Reworking a nanobody against a deazaflavin-dependent oxidoreductase

The starting design is a 113-residue nanobody modelled against a largely helical, acid-rich patch on a nitroreductase family deazaflavin-dependent oxidoreductase from an Anaerolineales bacterium. All structures and binding changes here come from a computational model judging predicted interfaces, not from measurement.

Target: MEQQLDEGLKQDRTIDITTIGRTTGAKRRIEIWFFNIDGRIYITGSPGTRGWYANMLANPKITFHLKCTVRGDIPGRAYPVTDTKERQRVLLAIFDELDGDRDLDMWITRSPLVEVDPCMDKVEIC

Starting nanobody: DVQLQASGGGSVQAGGSLRLSCVASQNLSGAYALGWYRQVPGSQRERVALILRDFTSYAGSVEGRFTISRDNAKNSIYLQMNNLKPEDSAVYYCRARGKKTYWGQGTQVTVSS

This is the structural model for those sequences.
Amino acid sequence: MEQQLDEGLKQDRTIDITTIGRTTGAKRRIEIWFFNIDGRIYITGSPGTRGWYANMLANPKITFHLKCTVRGDIPGRAYPVTDTKERQRVLLAIFDELDGDRDLDMWITRSPLVEVDPCMDKVEIC
Amino acid sequence: DVQLQASGGGSVQAGGSLRLSCVASQNLSGAYALGWYRQVPGSQRERVALILRDFTSYAGSVEGRFTISRDNAKNSIYLQMNNLKPEDSAVYYCRARGKKTYWGQGTQVTVSS
Repeated sequence: MEQQLDEGLKQDRTIDITTIGRTTGAKRRIEIWFFNIDGRIYITGSPGTRGWYANMLANPKITFHLKCTVRGDIPGRAYPVTDTKERQRVLLAIFDELDGDRDLDMWITRSPLVEVDPCMDKVEIC
Repeated sequence: DVQLQASGGGSVQAGGSLRLSCVASQNLSGAYALGWYRQVPGSQRERVALILRDFTSYAGSVEGRFTISRDNAKNSIYLQMNNLKPEDSAVYYCRARGKKTYWGQGTQVTVSS
């Protein structure tokens, strides 16, 4: 099970996540892409207001719902990536994996970007 | 169009070293990602090492053993591979990514135990 979940985090792209609504406290489940860059998990979106990002800023506890190669739920914590150099490193690596042309500098400066720490170790409670 | 030519592969015993070279036919200043991928038959290509503008990135399996570098004057990218292991055996491809993606033809690396 744990090995299969780790494999899903390495191979999958499309996932559901559950965040906690910043105003209501209610659970909000959405479909989104995630990116595994050198063993670290990231979620990003185009520049602009994003509800999932606002929710994560208010409450960093989330759940990953793997649904493609492997099915399973993984608790995790979201950490905003705000340092410009780190944002550049991560977003350029993400764009290297995707097709299409994007305004790289606008995304580096204005996109929401979080790193998610999944709680795969049962001994340590996320 | 940019042409990429990879070279430097070969056979080596485990623990040995190889240096791969990739020469571009044109200046690579428009690329935001330059680097090396590898592929074993029957598997997907995997990222090995990238230069992302001012940063480098390595797959965990090669970190500490491989070093990527570039020489802009020679339009070249290099991969120094030290302490090679049999699981490093693959065809290695260089790649440049900007508005378009360009691949080299690959160079075979074979590491015997």

Numbering is sequential along each chain, and residues are the nanobody's unless marked as the target's. Y32 and L52 cover the target's L92, while A33, Y37 and R95 gather around its D96. R47 and R53 form salt bridges with target D38 and D105, and R97 reaches the backbone of an adjoining target loop. Each mutant is built on and compared with the best design so far, which I call the baseline.

The first mutant is F55Y/T101I. F55 in CDR2 rests against target K85 and R89, and T101 in CDR3 has no steady contact. This binder is predicted to outbind the start, so it becomes the baseline. Y55 stays against target R89 and hydrogen-bonds to target D38, as S57 stops doing so. With I101 still off the target, the new hydroxyl is the likelier cause, though neither change is tested alone.

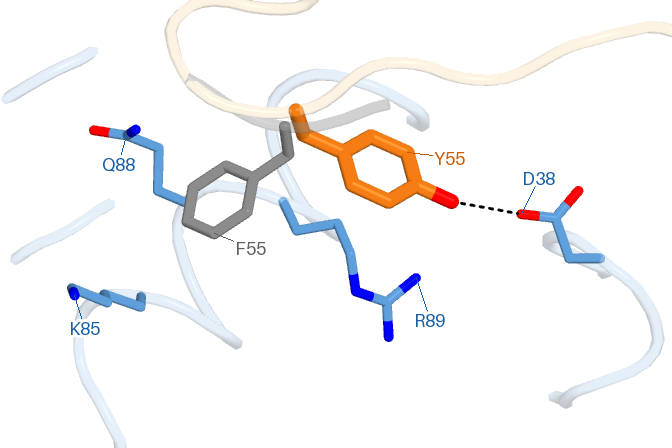
F55Y near target D38, K85, Q88 and R89, with the old side chain gray, the new one orange and target residues blue. Throughout, dashed lines are the polar contacts of just the one model drawn; the description keeps to bonds found in a majority of the models.

Next is Y55H/R95D/R97K/G98F. Y55 holds target D38 and R89. In CDR3, both arginines pair with target D96, R97 also bonds to the backbone of target F95, D96, L98 and G100, and G98 is free. From what the model says, the set likely diminishes binding severely, and no reliable pose emerges. One suspect is D95, which would face the target's D96 with a like charge.

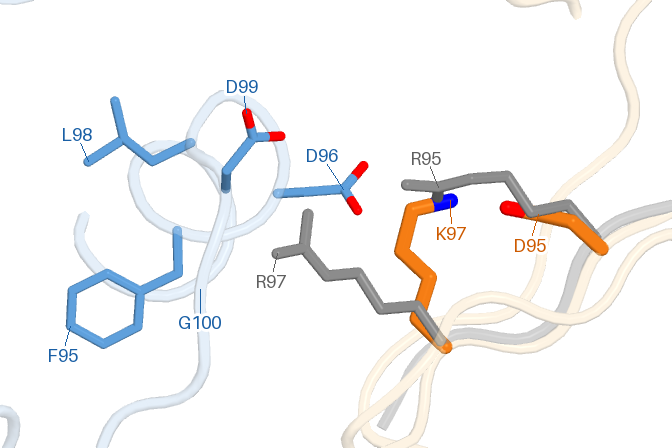
R97K and R95D laid onto the earlier pose, near target F95, D96, L98, D99 and G100.

Y32H/L52S/Y55G/G98L changes Y32 in CDR1, which lies on target L92, F95, D96 and L104, and L52 in CDR2, which covers target L92 and A93, along with the same Y55 and G98. Its predicted standing is far below the baseline, and the model cannot place it with confidence. Shrinking three contact residues together probably strips away too much packing.

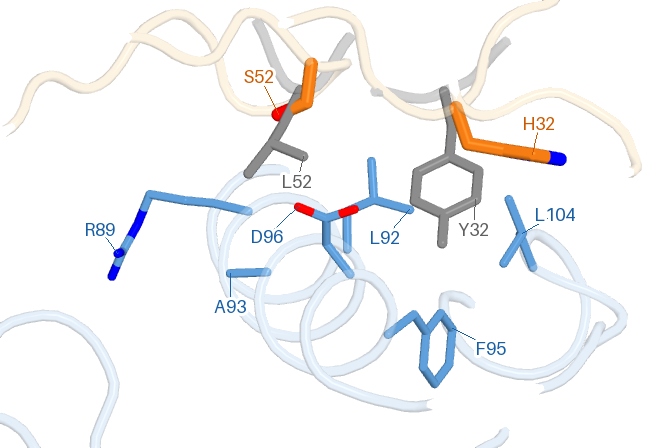
Y32H and L52S laid onto the earlier pose, near target L92, A93, F95 and L104.

R97K alone changes the arginine that pairs with target D96 and bonds to four target backbone positions. Predicted binding is, tentatively, reduced. Lysine keeps three of those backbone partners but loses target G100 and the salt bridge. In this pose, arginine's broader, forked tip seems to span more acceptors.

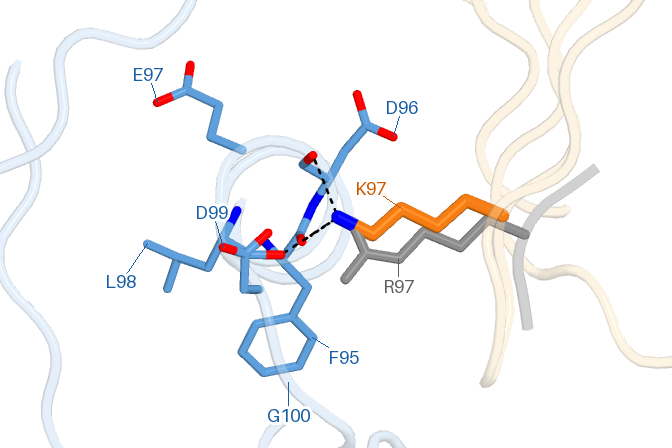
R97K beside the target stretch from F95 to G100.

L50F/D54G changes two CDR2 residues that only graze the target, at its D96 and Q88 respectively. Introduced into the baseline, the pair produces a loss in modelled binding. F50 lies against target L92, A93 and D96, and G54 has no lasting contact. The pose shifts, giving R47 a salt bridge to target E97 but taking Y32 off target L92 and L104. The contacts go both ways and do not settle the cause.

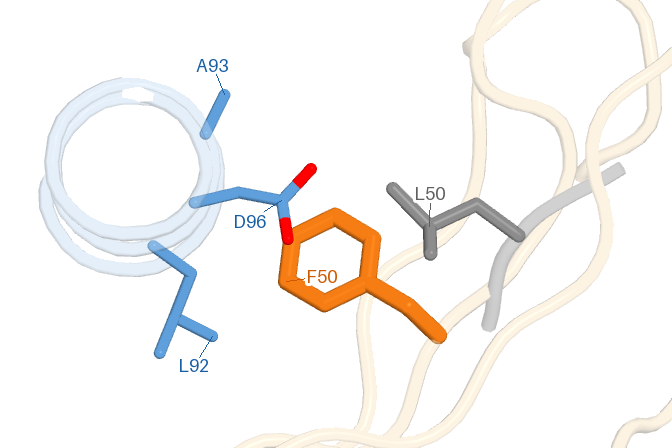
L50F near target L92, A93 and D96.

Y32D/L50I/R95Y/G98P replaces the broadly packed Y32, the marginal L50, the free G98, and R95, salt-bridge partner of target D96. Once it is introduced, the predicted interaction weakens sharply, with no dependable pose. Putting an acid on a greasy patch and removing a positive charge beside target D96 could each be costly.

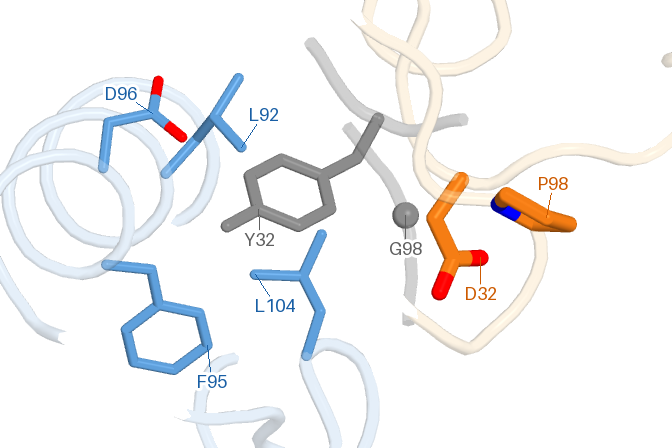
Y32D and G98P, with target L92, F95, D96 and L104.

K100R changes a CDR3 lysine with no steady target contact. This binder is predicted to roughly match the baseline, which stays. The arginine finds no partner either, so an outcome this flat makes sense.

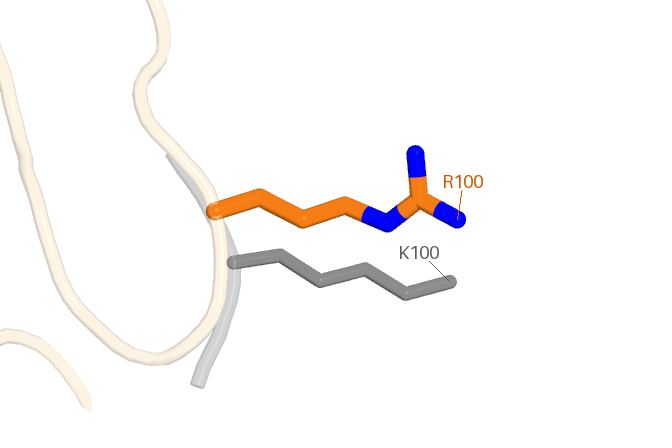
K100R, with no target residue close enough to draw.

R97Y again changes the arginine bound to target D96 and the nearby backbone. According to the model, it likely diminishes binding greatly, leaving no trustworthy pose. A rigid, neutral ring presumably cannot serve a cluster of carbonyl oxygens as a flexible cation does.

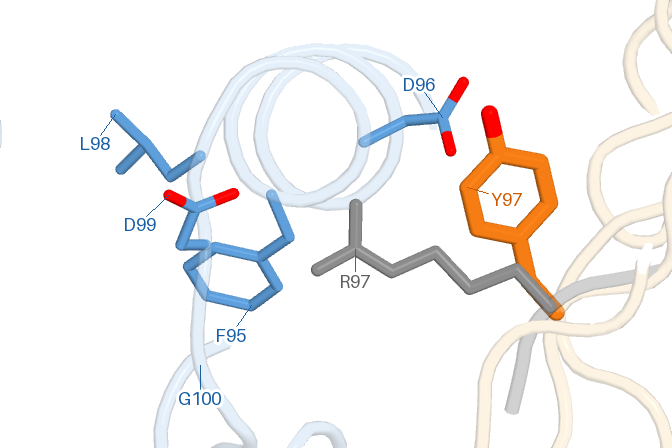
R97Y laid onto the earlier pose, near target F95, D96, L98, D99 and G100.

In L50Q/L52A, the old L50 brushes target D96 and the old L52 sits on target L92 and A93. The mutant's computed standing is far behind the baseline, without a convincing pose. As in the mutant carrying L52S, lost hydrophobic cover over the target helix is a plausible reason, although position 52 is isolated in neither.

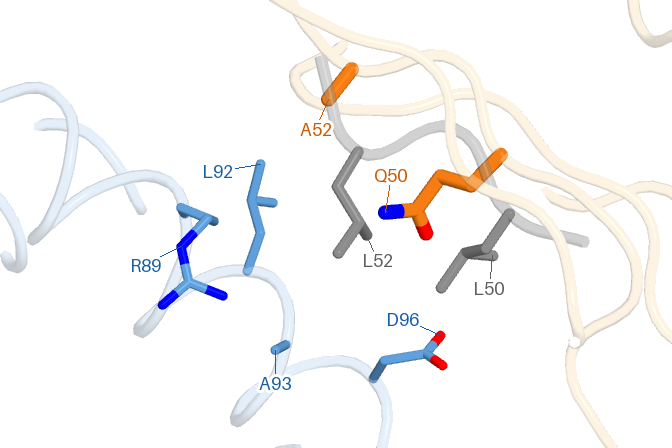
L52A and L50Q near target R89, L92, A93 and D96.

A33Y changes a CDR1 alanine that just reaches target D96. Modelled binding is, tentatively, about unchanged, and the baseline stays. Y33 lies on target L92, F95 and D96. The pose shifts so that L50 meets target L92 and D96 and R47 meets target A93, while Y32 leaves target L92 and L104 and L52 leaves target A93. The gains and losses may simply cancel.

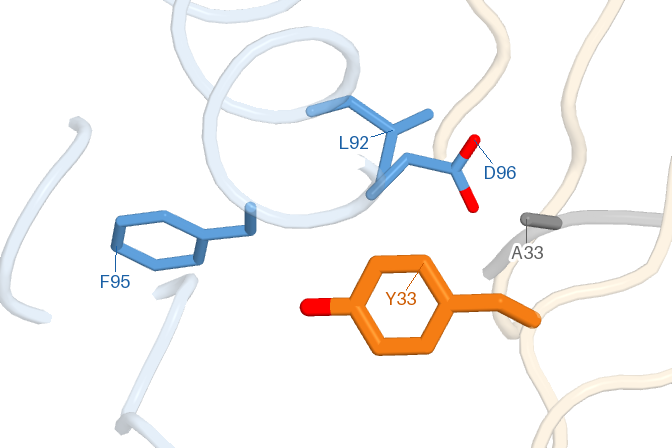
A33Y near target L92, F95 and D96.

A33L changes that same alanine at the edge of target D96. Introduced into the baseline, it produces a predicted gain in binding and is carried forward. L33 settles against target L92 and D96, and the pose shifts with the same trades elsewhere as for tyrosine. Leucine may fit the space more comfortably, but the contacts alone do not explain the difference.

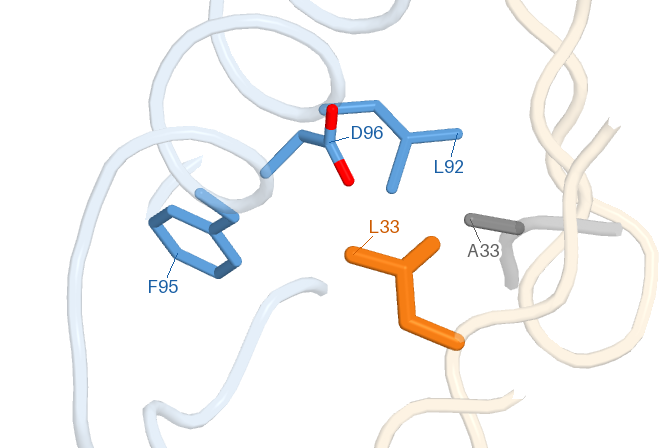
A33L near target L92, F95 and D96.

Then comes S57Y/Y58W/R95K/R97L. In the new baseline, S57 in CDR2 bonds to the backbone of target R89 and touches target L92, while Y58 skims target D38 and R89. R95 pairs with target D96, and R97 binds target D99 and the backbone of target F95, D96 and L98. Once these changes are in, the computed interaction weakens greatly. The pose moves, Y57 trades its backbone bond for one to target D38, and W58 is out of contact. K95 pairs with target D96 and D99, but L97 merely leans on the latter. Losing the backbone bonds at both 57 and 97 is a likely cause.

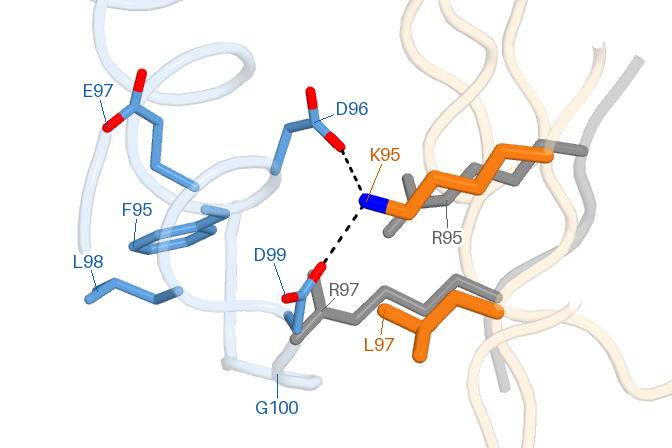
R97L and R95K beside the target stretch from F95 to G100.

L52Y/R95K/R97K/G98R changes L52, now on target L92 and L104, the same two arginines around target D96 and D99, and the contact-free G98. This binder is predicted to outbind the baseline and replaces it. Y52 and K95 keep their predecessors' partners, K97 keeps the three backbone bonds without the salt bridge, and R98 gains a salt bridge to target D101. Y55 leaves target L104, and G60 loses a backbone bond to target D38. The new charge pair is an appealing explanation, but no change is isolated. R97K was unfavorable alone in the earlier pose, so its cost may be offset or smaller here.

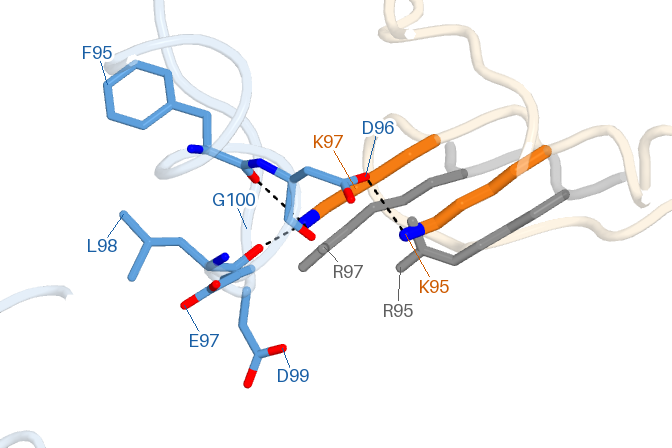
R97K and R95K beside the target stretch from F95 to G100.

Y52M changes the tyrosine lying on target L92 and L104. From what the model says, it likely has little effect on binding, so Y52 stays. M52 touches only target L104, which Y55 also regains. A sizeable hydrophobic side chain appears sufficient here, with or without a ring.

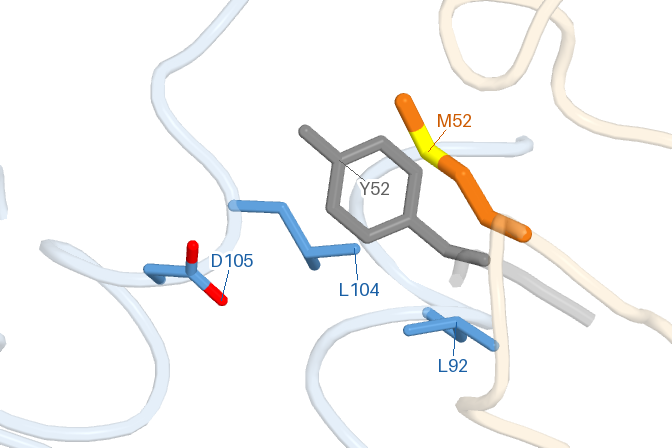
Y52M near target L92, L104 and D105.

In L50I/S57T, the old L50 rests on target L92 and D96, and S57 sits against target R89 and L92, bonded to the former's backbone. The predicted standing is far below the baseline. Both new residues keep the packing partners, but T57 lacks the hydrogen bond, and a bond to the backbone of target D96 passes from K97 to K95. Both side chains branch next to the backbone, which may be awkward in a snug interface.

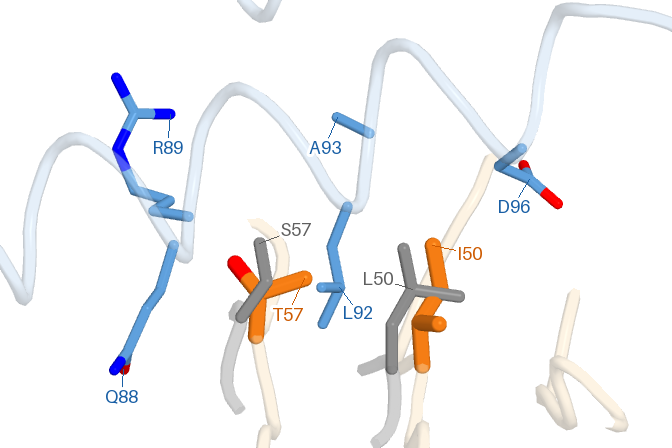
S57T and L50I near target Q88, R89, L92, A93 and D96.

L33P/Y52F/Y55P/K95R changes L33 on target F95 and D96, Y52 on target L92 and L104, and K95, paired with target D96. It also replaces Y55, which by now lies across target Q88, L92, D105 and I108 and hydrogen-bonds to that D105. Predicted binding is, tentatively, much reduced, and no credible pose is found. The prolines are the main suspects, since they remove packing and constrain the backbone, whereas R95 and other hydrophobic residues at 52 appear in well-placed designs.

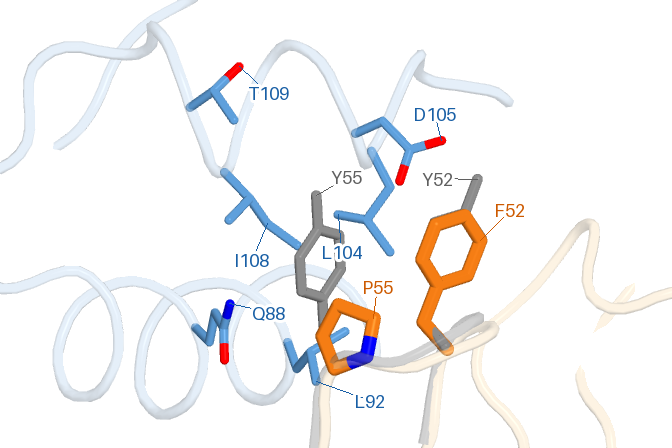
Y55P and Y52F near target Q88, L92, L104, D105 and I108.

The best design overall carries A33L/L52Y/F55Y/R95K/R97K/G98R/T101I. It has a confidently modelled interface and is predicted to bind far better than the start.

Final nanobody: DVQLQASGGGSVQAGGSLRLSCVASQNLSGAYLLGWYRQVPGSQRERVALIYRDYTSYAGSVEGRFTISRDNAKNSIYLQMNNLKPEDSAVYYCKAKRKKIYWGQGTQVTVSS

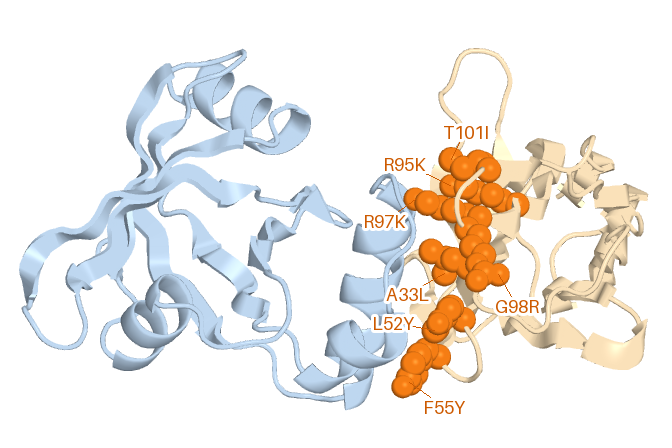
The final complex, with the target pale blue, the nanobody pale orange and side chains that differ from the start as orange spheres.

For this target, the predictions favor hydrophobic cover over its L92, F95 and L104, flanked by positive charges and hydrogen-bond donors. That means leucine at 33 and 50, a sizeable residue such as tyrosine or methionine at 52, tyrosine at 55, and a small serine at 57 to reach the backbone of target R89. Around target D96, they favor Y37, lysine or arginine at 95, and a flexible cation at 97 for the backbone carbonyls. R47, R53 and R98 meet target D38, D105 and D101.

The clearest thing the predictions disfavor is a neutral, bulky residue at 97. On weaker evidence from combined changes, they also argue against acids at 32 or 95, small residues at 52, prolines at 33 and 55, and the branched I50/T57 pair.